Reading a Nanobody Interface on a Sulfur Carrier Protein: Worked Problems

The target is the molybdopterin synthase sulfur carrier subunit, a small protein whose C-terminal Gly-Gly tail carries sulfur for molybdenum cofactor synthesis. The site poses a mixed chemical problem. Strands offer a nonpolar surface with two phenylalanines, charged residues of both signs lie around it, and the tail offers little side chain to grip but plenty of exposed backbone. A binder must satisfy all three. The binder here is a nanobody, which reaches the target through three variable loops and part of its framework.

Structures and outcomes alike are computed, not measured: a structure prediction model expects these effects, and real binding may differ.

Target sequence: MIKVLFFAQTRELVGVDSVDVEANFDTVESLRAHLAEQEGKWSLALEAGKLLAAVNQSIVPLETTLQDGDEVAFFPPVTGG
Starting nanobody, the first current lead: QVQLQESGGGLVQAGGSLRLSCAASGRTDSIEYMGWFRQAPGKEREFVAAVIWENDRTYNADSVKGRFTISRDNAKNTVSLQMNSLKPEDTAVYYCAAEARDERTGEYTFYWGQGTQVTVSS

The two are predicted to dock like this:
Amino acid sequence: MIKVLFFAQTRELVGVDSVDVEANFDTVESLRAHLAEQEGKWSLALEAGKLLAAVNQSIVPLETTLQDGDEVAFFPPVTGG
Amino acid sequence: QVQLQESGGGLVQAGGSLRLSCAASGRTDSIEYMGWFRQAPGKEREFVAAVIWENDRTYNADSVKGRFTISRDNAKNTVSLQMNSLKPEDTAVYYCAAEARDERTGEYTFYWGQGTQVTVSS
Repeated sequence: MIKVLFFAQTRELVGVDSVDVEANFDTVESLRAHLAEQEGKWSLALEAGKLLAAVNQSIVPLETTLQDGDEVAFFPPVTGG
Repeated sequence: QVQLQESGGGLVQAGGSLRLSCAASGRTDSIEYMGWFRQAPGKEREFVAAVIWENDRTYNADSVKGRFTISRDNAKNTVSLQMNSLKPEDTAVYYCAAEARDERTGEYTFYWGQGTQVTVSS
């Protein structure tokens, strides 16, 4: 199982704090794309070009390989300034 | 509204250490997370580290993992960044940032400090 956490605006858009998924995804990008197919605001919340992703508390590129037991977190990229 | 004040920047030799602090004031009960970003000359602003307010989980950029540690002061709305084993490529303006929810509108806004210069000489 992979545990997926959502924070800040991303959490509000998807409407949940976390989901658990089977470890059937090769990369963070494949997981992101799968989750983004859901109804509602999932595709907006998880739009690849605006998203920060972490694996086991380290911010990583979306191409990063996933393993069973990994924890993935998504939260929105920096805006404003 | 949230105001952020950074401190602790300066000049240090490679291999040295600095500790940055950021104090939040204003509507601090609305903060979702706080963290640090940095911007080197000619580069885009990049994530360095963050702490999530609700559960104190921390996240680090891979390039600083094991060298930088973000921490939250347990008595106040302050975050600190302990920077060890500094390298010339860590030279940048370091910005404190917070994302907070405006209770009146429900909108999420990033707030930024003015930045503090960190220069690492070889």

Residues are numbered sequentially along each chain as shown, not by an antibody numbering scheme. Each round modifies the current lead, which changes only when a variant is predicted to be better.

1. Do Arg57Thr and Tyr59Thr together render the binder less effective at binding the target? Result: Yes, much less effective, by prediction. Both residues sit in the second loop. In the lead, binder Arg57 forms a salt bridge with target Glu71, while binder Tyr59 lies against target Phe7, Ala54, Gln57, Ala73 and Phe75. The model finds no reliable placement for either threonine. Threonine is small and uncharged, so it probably replaces neither the charge nor the aromatic surface, though the pair cannot say which loss matters more. The lead stays.

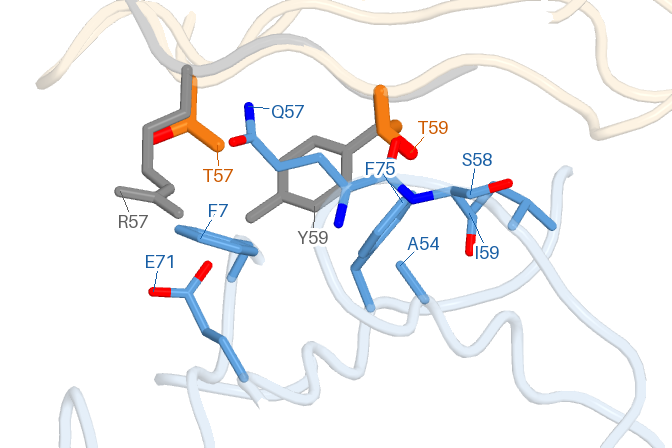
Arg57Thr and Tyr59Thr laid onto the earlier design's pose, with the old side chains gray, the new ones orange and target residues, including Phe7, Glu71 and Phe75, blue. Only one of the repeated predictions is pictured each time, with dashes for its possible hydrogen bonds; a bond that most other predictions lack is treated as absent in the text.

2. Does the Tyr59Met variant bind the target less well than the current lead? Result: Yes, it is predicted to bind far less well. This round alters position 59 alone, again removing the tyrosine that covers target Phe7, Ala54, Gln57, Ala73 and Phe75. Methionine is nonpolar and fairly large, yet its pose is too uncertain to read new contacts from. A likely reason is that a nonpolar side chain is not enough here and the aromatic ring itself matters. The lead stays.

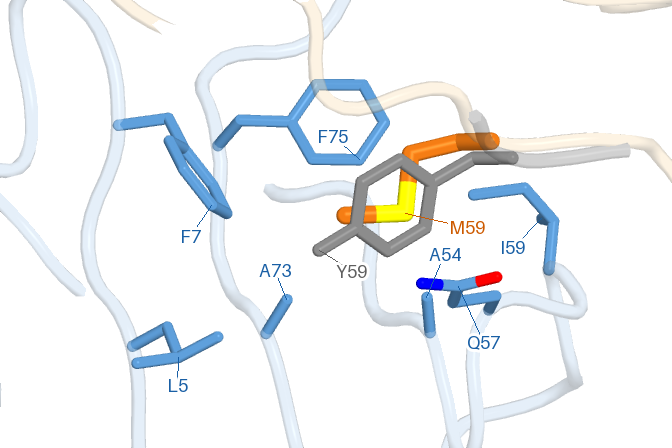
Tyr59Met in close-up, with target Phe7, Ala54, Gln57, Ala73 and Phe75 among the residues drawn.

3. Is Phe110Ala likely to make the binder stickier toward the target? Result: No, predicted stickiness is about unchanged. Binder Phe110, in the third loop, rests on target Pro77, Val78 and Thr79, and Ala110 keeps only Thr79. Elsewhere, binder Tyr33 gains a hydrogen bond to the backbone of target Val78, Phe47 reaches Leu52 and Tyr59 reaches Ile59, while Glu32 loses its contact with Ala8 and Tyr108 its packing on Glu12. The gains may offset the lost aromatic surface. The lead stays.

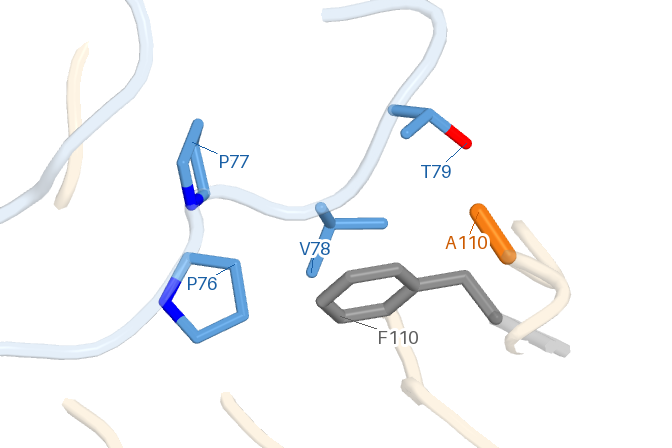
Phe110Ala in close-up beside target Pro76, Pro77, Val78 and Thr79.

4. I'm planning to introduce Glu54Pro and Arg57Val. What happens to binding? Result: Predicted binding decreases. These second-loop residues each hold a salt bridge in the lead, binder Glu54 with target Arg11 and binder Arg57 with target Glu71. Neither proline nor valine carries a charge, so both ion pairs must go, which plausibly explains the decline. The new side chains are not placed with confidence, and the two effects cannot be separated. The lead stays.

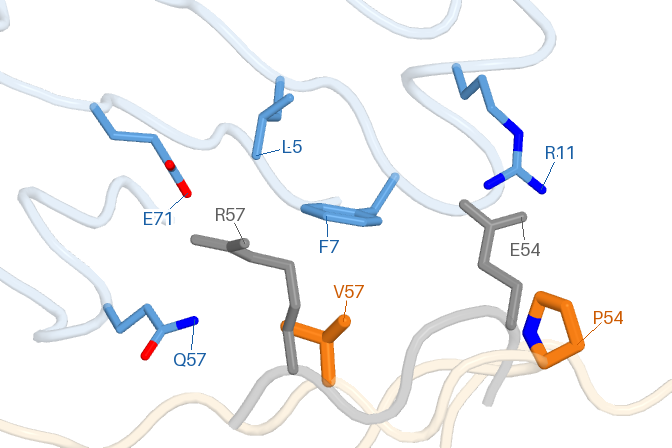
Glu54Pro and Arg57Val in close-up, with target Arg11 and Glu71 among the residues drawn.

5. Does Arg101Gly render the binder less effective at binding the target? Result: No; it is predicted to be about equally effective. Binder Arg101, in the third loop, pairs with target Glu12. Glycine has no side chain and makes no lasting contact, and the neighboring binder Tyr108 also loses its hydrogen bond to Glu12. That so little changes suggests these polar links to Glu12 add little in this design. With no gain, the lead stays.

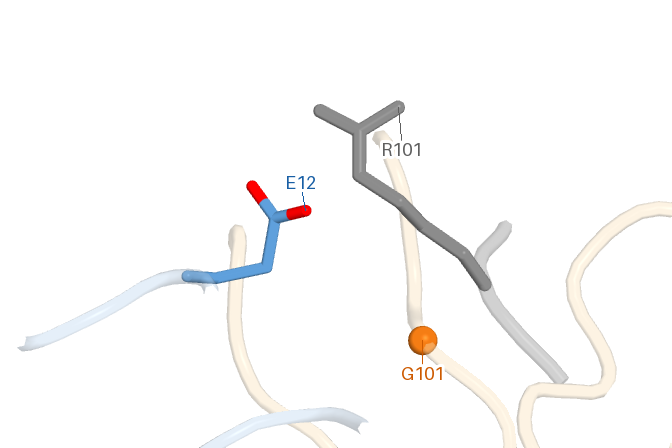
Arg101Gly in close-up, with target Glu12 drawn.

6. Does the Tyr108Phe variant bind the target less well than the current lead? Result: No, about as well, according to the model. Binder Tyr108, in the third loop, packs against target Ala8, Gln9 and Glu12 and hydrogen-bonds to Glu12. Phenylalanine keeps the packing and gives up the hydrogen bond, while binder Phe47 gains contact with Leu52 and Glu99 with Pro76. The retained ring probably does most of this residue's work, with the hydroxyl dispensable. The lead stays.

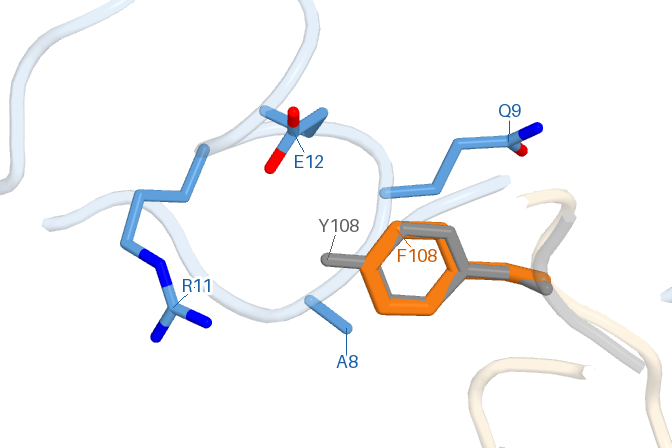
Tyr108Phe in close-up beside target Ala8, Gln9, Arg11 and Glu12.

7. Is Glu99Phe likely to make the binder stickier toward the target? Result: No, likely less sticky. Binder Glu99, in the third loop, only grazes target Ala8, Gln9 and Pro76, so there is little contact to lose. The position of Phe99 is left unsettled by the model, and the contacts do not explain the decline. The lead stays.

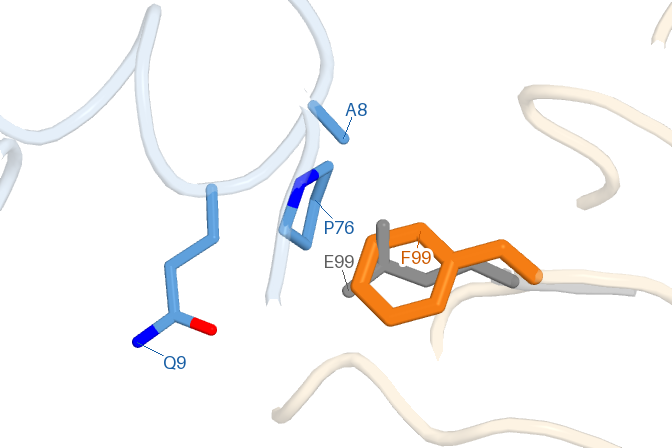
Glu99Phe in close-up beside target Ala8, Gln9 and Pro76.

8. I'm planning to introduce Arg57Phe. What happens to binding? Result: Binding is predicted to decrease. This tests position 57 by itself. Binder Arg57 forms a salt bridge with target Glu71, and phenylalanine, though large, has no charge with which to replace it. Losing that pairing is the probable cause, although the pose of Phe57 is itself doubtful. The lead stays.

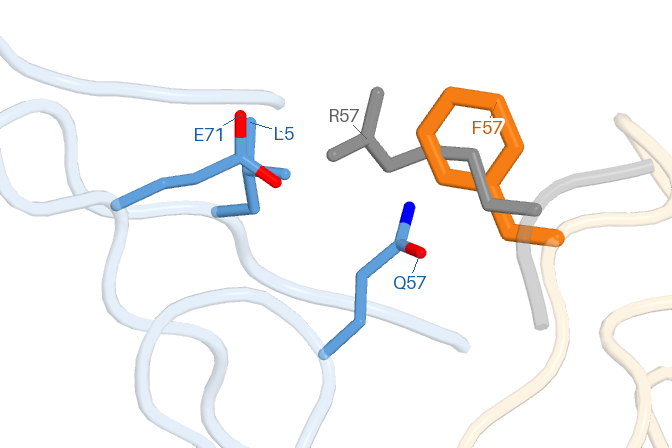
Arg57Phe in close-up beside target Leu5, Gln57 and Glu71.

9. Does Glu99Lys render the binder less effective at binding the target? Result: Yes, less effective, the model expects. The replacement reverses the charge at a third-loop position that makes only slight contact with target Ala8, Gln9 and Pro76. No trustworthy pose emerges for Lys99, so the contacts again offer no explanation. The lead stays.

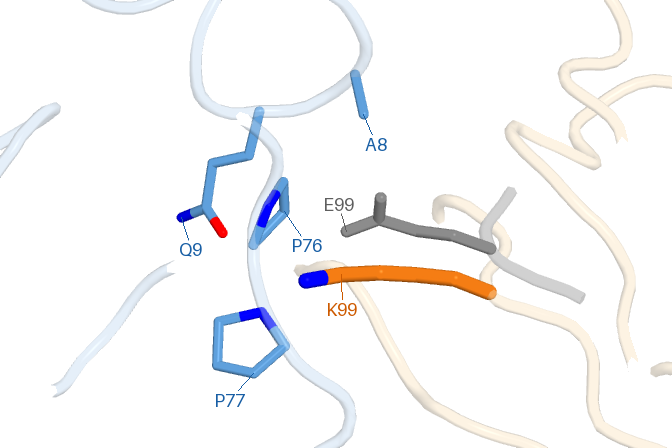
Glu99Lys in close-up beside target Ala8, Gln9, Pro76 and Pro77.

10. Does the variant with Ile52Met and Phe110Asp bind the target less well than the current lead? Result: No, it is predicted to bind far better. In the second loop, Ile52 touches target Phe7, and Met52 touches both Phe7 and Phe75. In the third, Phe110 covers Pro77, Val78 and Thr79, whereas Asp110 keeps Val78 and hydrogen-bonds to the backbone of Thr79. Binder Tyr33 also gains a hydrogen bond to the backbone of Val78, and Phe47 reaches Leu52 and Phe75. A polar side chain may suit the tail's exposed backbone, but the two replacements arrive together and neither can claim the gain. This variant becomes the current lead.

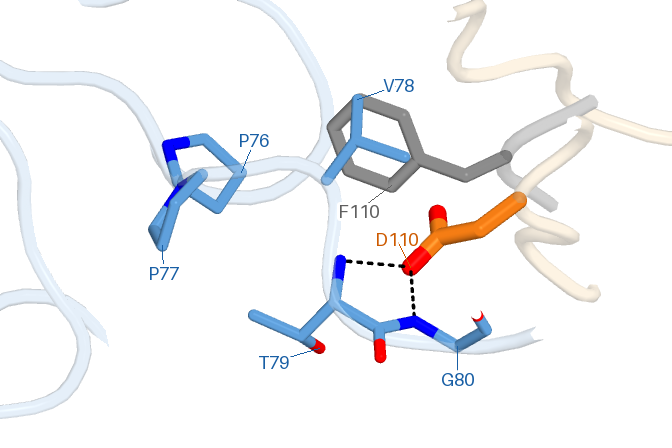
Phe110Asp in close-up beside target Pro76, Pro77, Val78, Thr79 and Gly80.

11. Is Arg57Phe likely to make the binder stickier toward the target? Result: No, likely far less sticky. In the new lead, binder Arg57 packs on target Leu5, hydrogen-bonds to Gln57 and forms its salt bridge with Glu71. Phe57 keeps only the Leu5 contact. As nonpolar contact survives while the polar links vanish, the charge is probably what counts here. The lead stays.

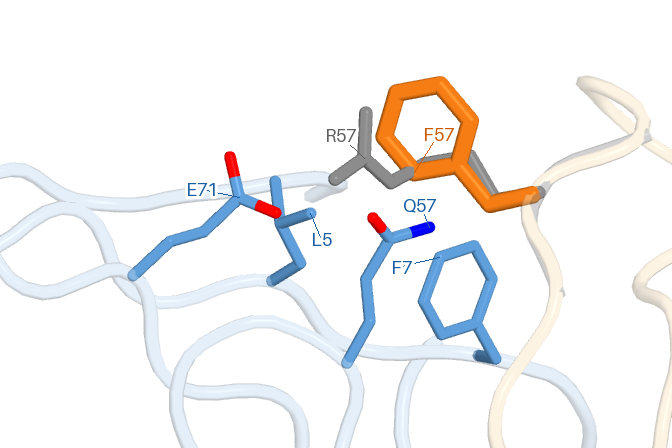
Arg57Phe in the newer lead, beside target Leu5, Phe7, Gln57 and Glu71.

12. I'm planning to introduce Tyr33Leu. What happens to binding? Result: Predicted binding falls sharply. Binder Tyr33, in the first loop, packs on target Ala8, Phe75 and Val78 and hydrogen-bonds to the backbone of Pro76 and Val78. Leucine is nonpolar but has neither a ring nor a hydroxyl, so it cannot make those hydrogen bonds, a likely part of the loss. Its own placement is unclear. The lead stays.

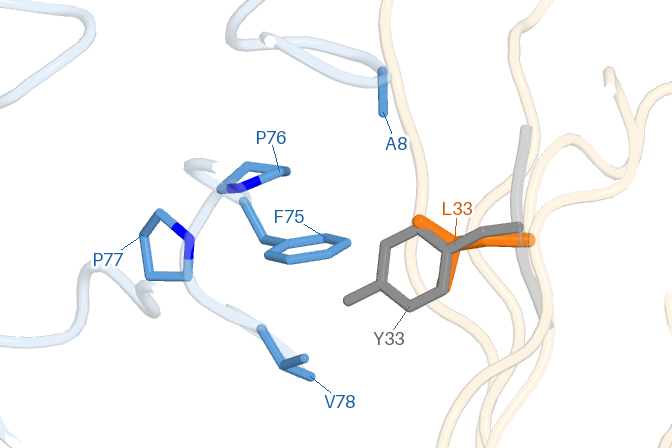
Tyr33Leu in close-up beside target Ala8, Phe75, Pro76, Pro77 and Val78.

13. Does Thr28Gly render the binder less effective at binding the target? Result: No, more effective, by prediction. Position 28, in the first loop, has no lasting target contact before or after. The only listed change is a loss, as binder Arg101 no longer packs on target Glu12. The contacts therefore do not explain the improvement. This variant becomes the current lead.

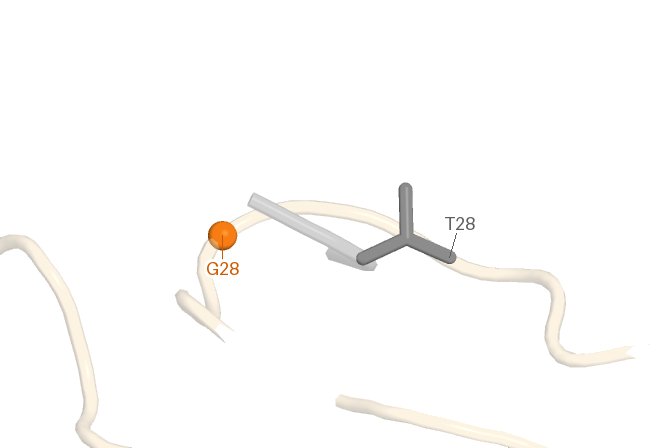
Thr28Gly, with the old binder laid onto the new pose and no target residue close enough to be drawn.

14. Does the Tyr59Met variant bind the target less well than the current lead? Result: Yes, far less well in the model's estimate. This time the new side chain can be read: Met59 keeps target Phe7, Gln57 and Phe75 and adds Ile59, but loses Ala54 and Ala73. Nearby, binder Arg57 gains contact with Phe7 as Asn55 loses it. Since much of the packing remains, the missing aromatic ring is again the likeliest cause. The lead stays.

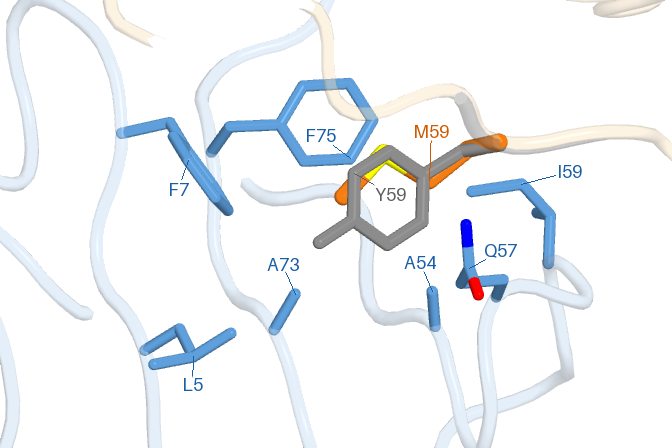
Tyr59Met in the newer lead, with target Phe7, Ala54, Ile59, Ala73 and Phe75 among the residues drawn.

15. Are Glu99Tyr and Asp110Met together likely to make the binder stickier toward the target? Result: No, likely much less sticky. In the lead, binder Glu99 hydrogen-bonds to the backbone of target Gln9, and Asp110 packs on Val78 and hydrogen-bonds to Thr79, both backbone and side chain. Tyr99 packs on Ala8 and Pro76 instead, and Met110 keeps only Val78. Binder Tyr33 also loses its contacts with Ala8 and Val78. Methionine cannot replace aspartate's hydrogen bonds, a plausible part of the cost, but the shares of the two replacements remain unknown. The lead stays.

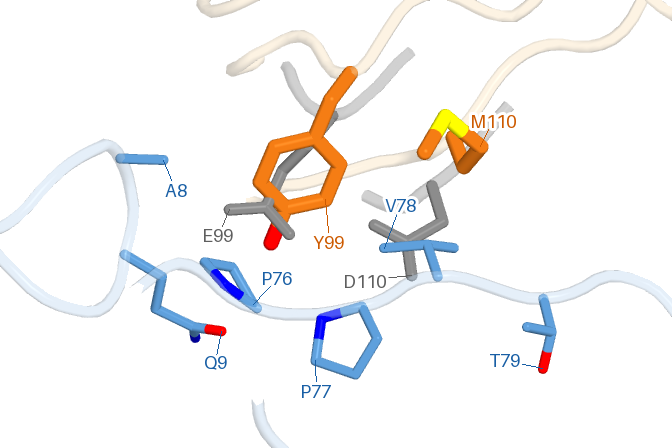
Glu99Tyr and Asp110Met in close-up beside target Ala8, Gln9, Pro76, Pro77, Val78 and Thr79.

16. I'm planning to introduce Glu99Lys. What happens to binding? Result: Binding is predicted to increase. Glu99 hydrogen-bonds to the backbone of target Gln9, whereas Lys99 packs on Gln9, Pro76 and Val78 and hydrogen-bonds to the backbone of Pro77. Binder Arg45 takes up a hydrogen bond to the backbone of Gly80 as Trp112 gives one up, while Tyr33 loses Ala8 and Tyr108 its packing on Glu12. Lysine's long nonpolar stem and charged end probably suit this mixed surface. The same replacement fares worse in round 9, so its value appears to depend on the surrounding design. This variant becomes the current lead.

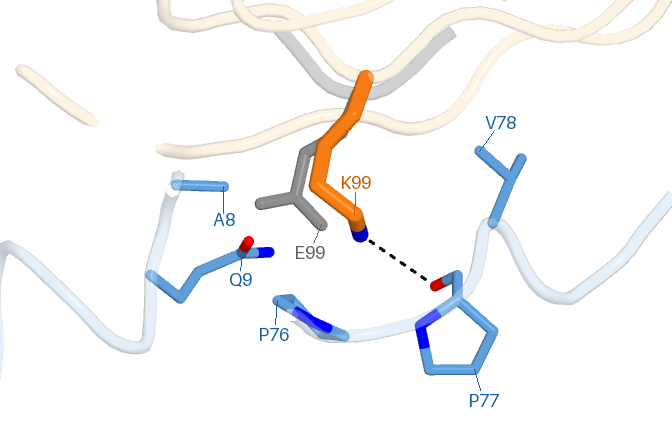
Glu99Lys in the newer lead, beside target Ala8, Gln9, Pro76, Pro77 and Val78.

The best design overall is the one from round 16, carrying Thr28Gly, Ile52Met, Glu99Lys and Phe110Asp, and it is predicted to be far better than the starting nanobody.

Final nanobody: QVQLQESGGGLVQAGGSLRLSCAASGRGDSIEYMGWFRQAPGKEREFVAAVMWENDRTYNADSVKGRFTISRDNAKNTVSLQMNSLKPEDTAVYYCAAKARDERTGEYTDYWGQGTQVTVSS

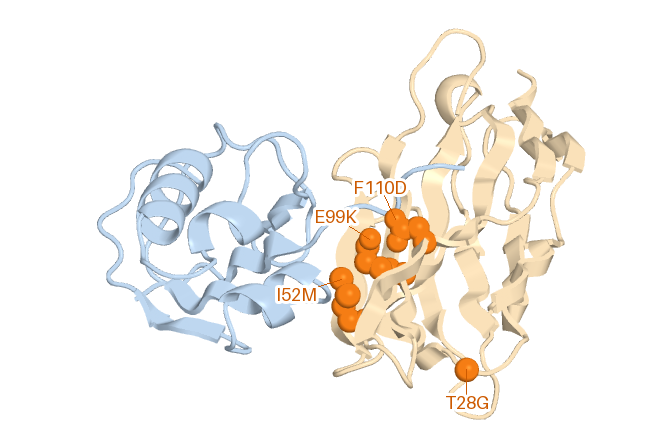
The whole final complex, with the target pale blue, the binder pale orange and the side chains that differ from the start shown as orange spheres.

What does this target want from a binder? The predictions favor an aromatic anchor, a matched charge and polar reach toward the tail. At binder position 59, keep tyrosine against Phe7 and Phe75: methionine fails in two different leads. At position 57, keep arginine opposite Glu71, since phenylalanine also fails twice. Position 33 favors tyrosine, which combines packing with hydrogen bonds to the tail's backbone, over leucine. Glu54 faces Arg11 with a fitting charge, but it is only tested alongside a change at 57, so its own worth is open.

Near the tail, aspartate at 110 looks promising because it can hydrogen-bond to Thr79, though it arrives with Met52 and neither is tested alone. Alanine at 110 changes little, so the original phenylalanine is not essential there. Position 99 depends on context: lysine helps only in the later lead, and phenylalanine does not help in the starting one. Positions 101 and 108 tolerate glycine and phenylalanine respectively, at least in the starting design. Glycine at 28 is favored for reasons the contacts do not show.

Above all, avoid trading the arginine at 57 for an uncharged side chain, or the tyrosine at 59 for one that is merely nonpolar.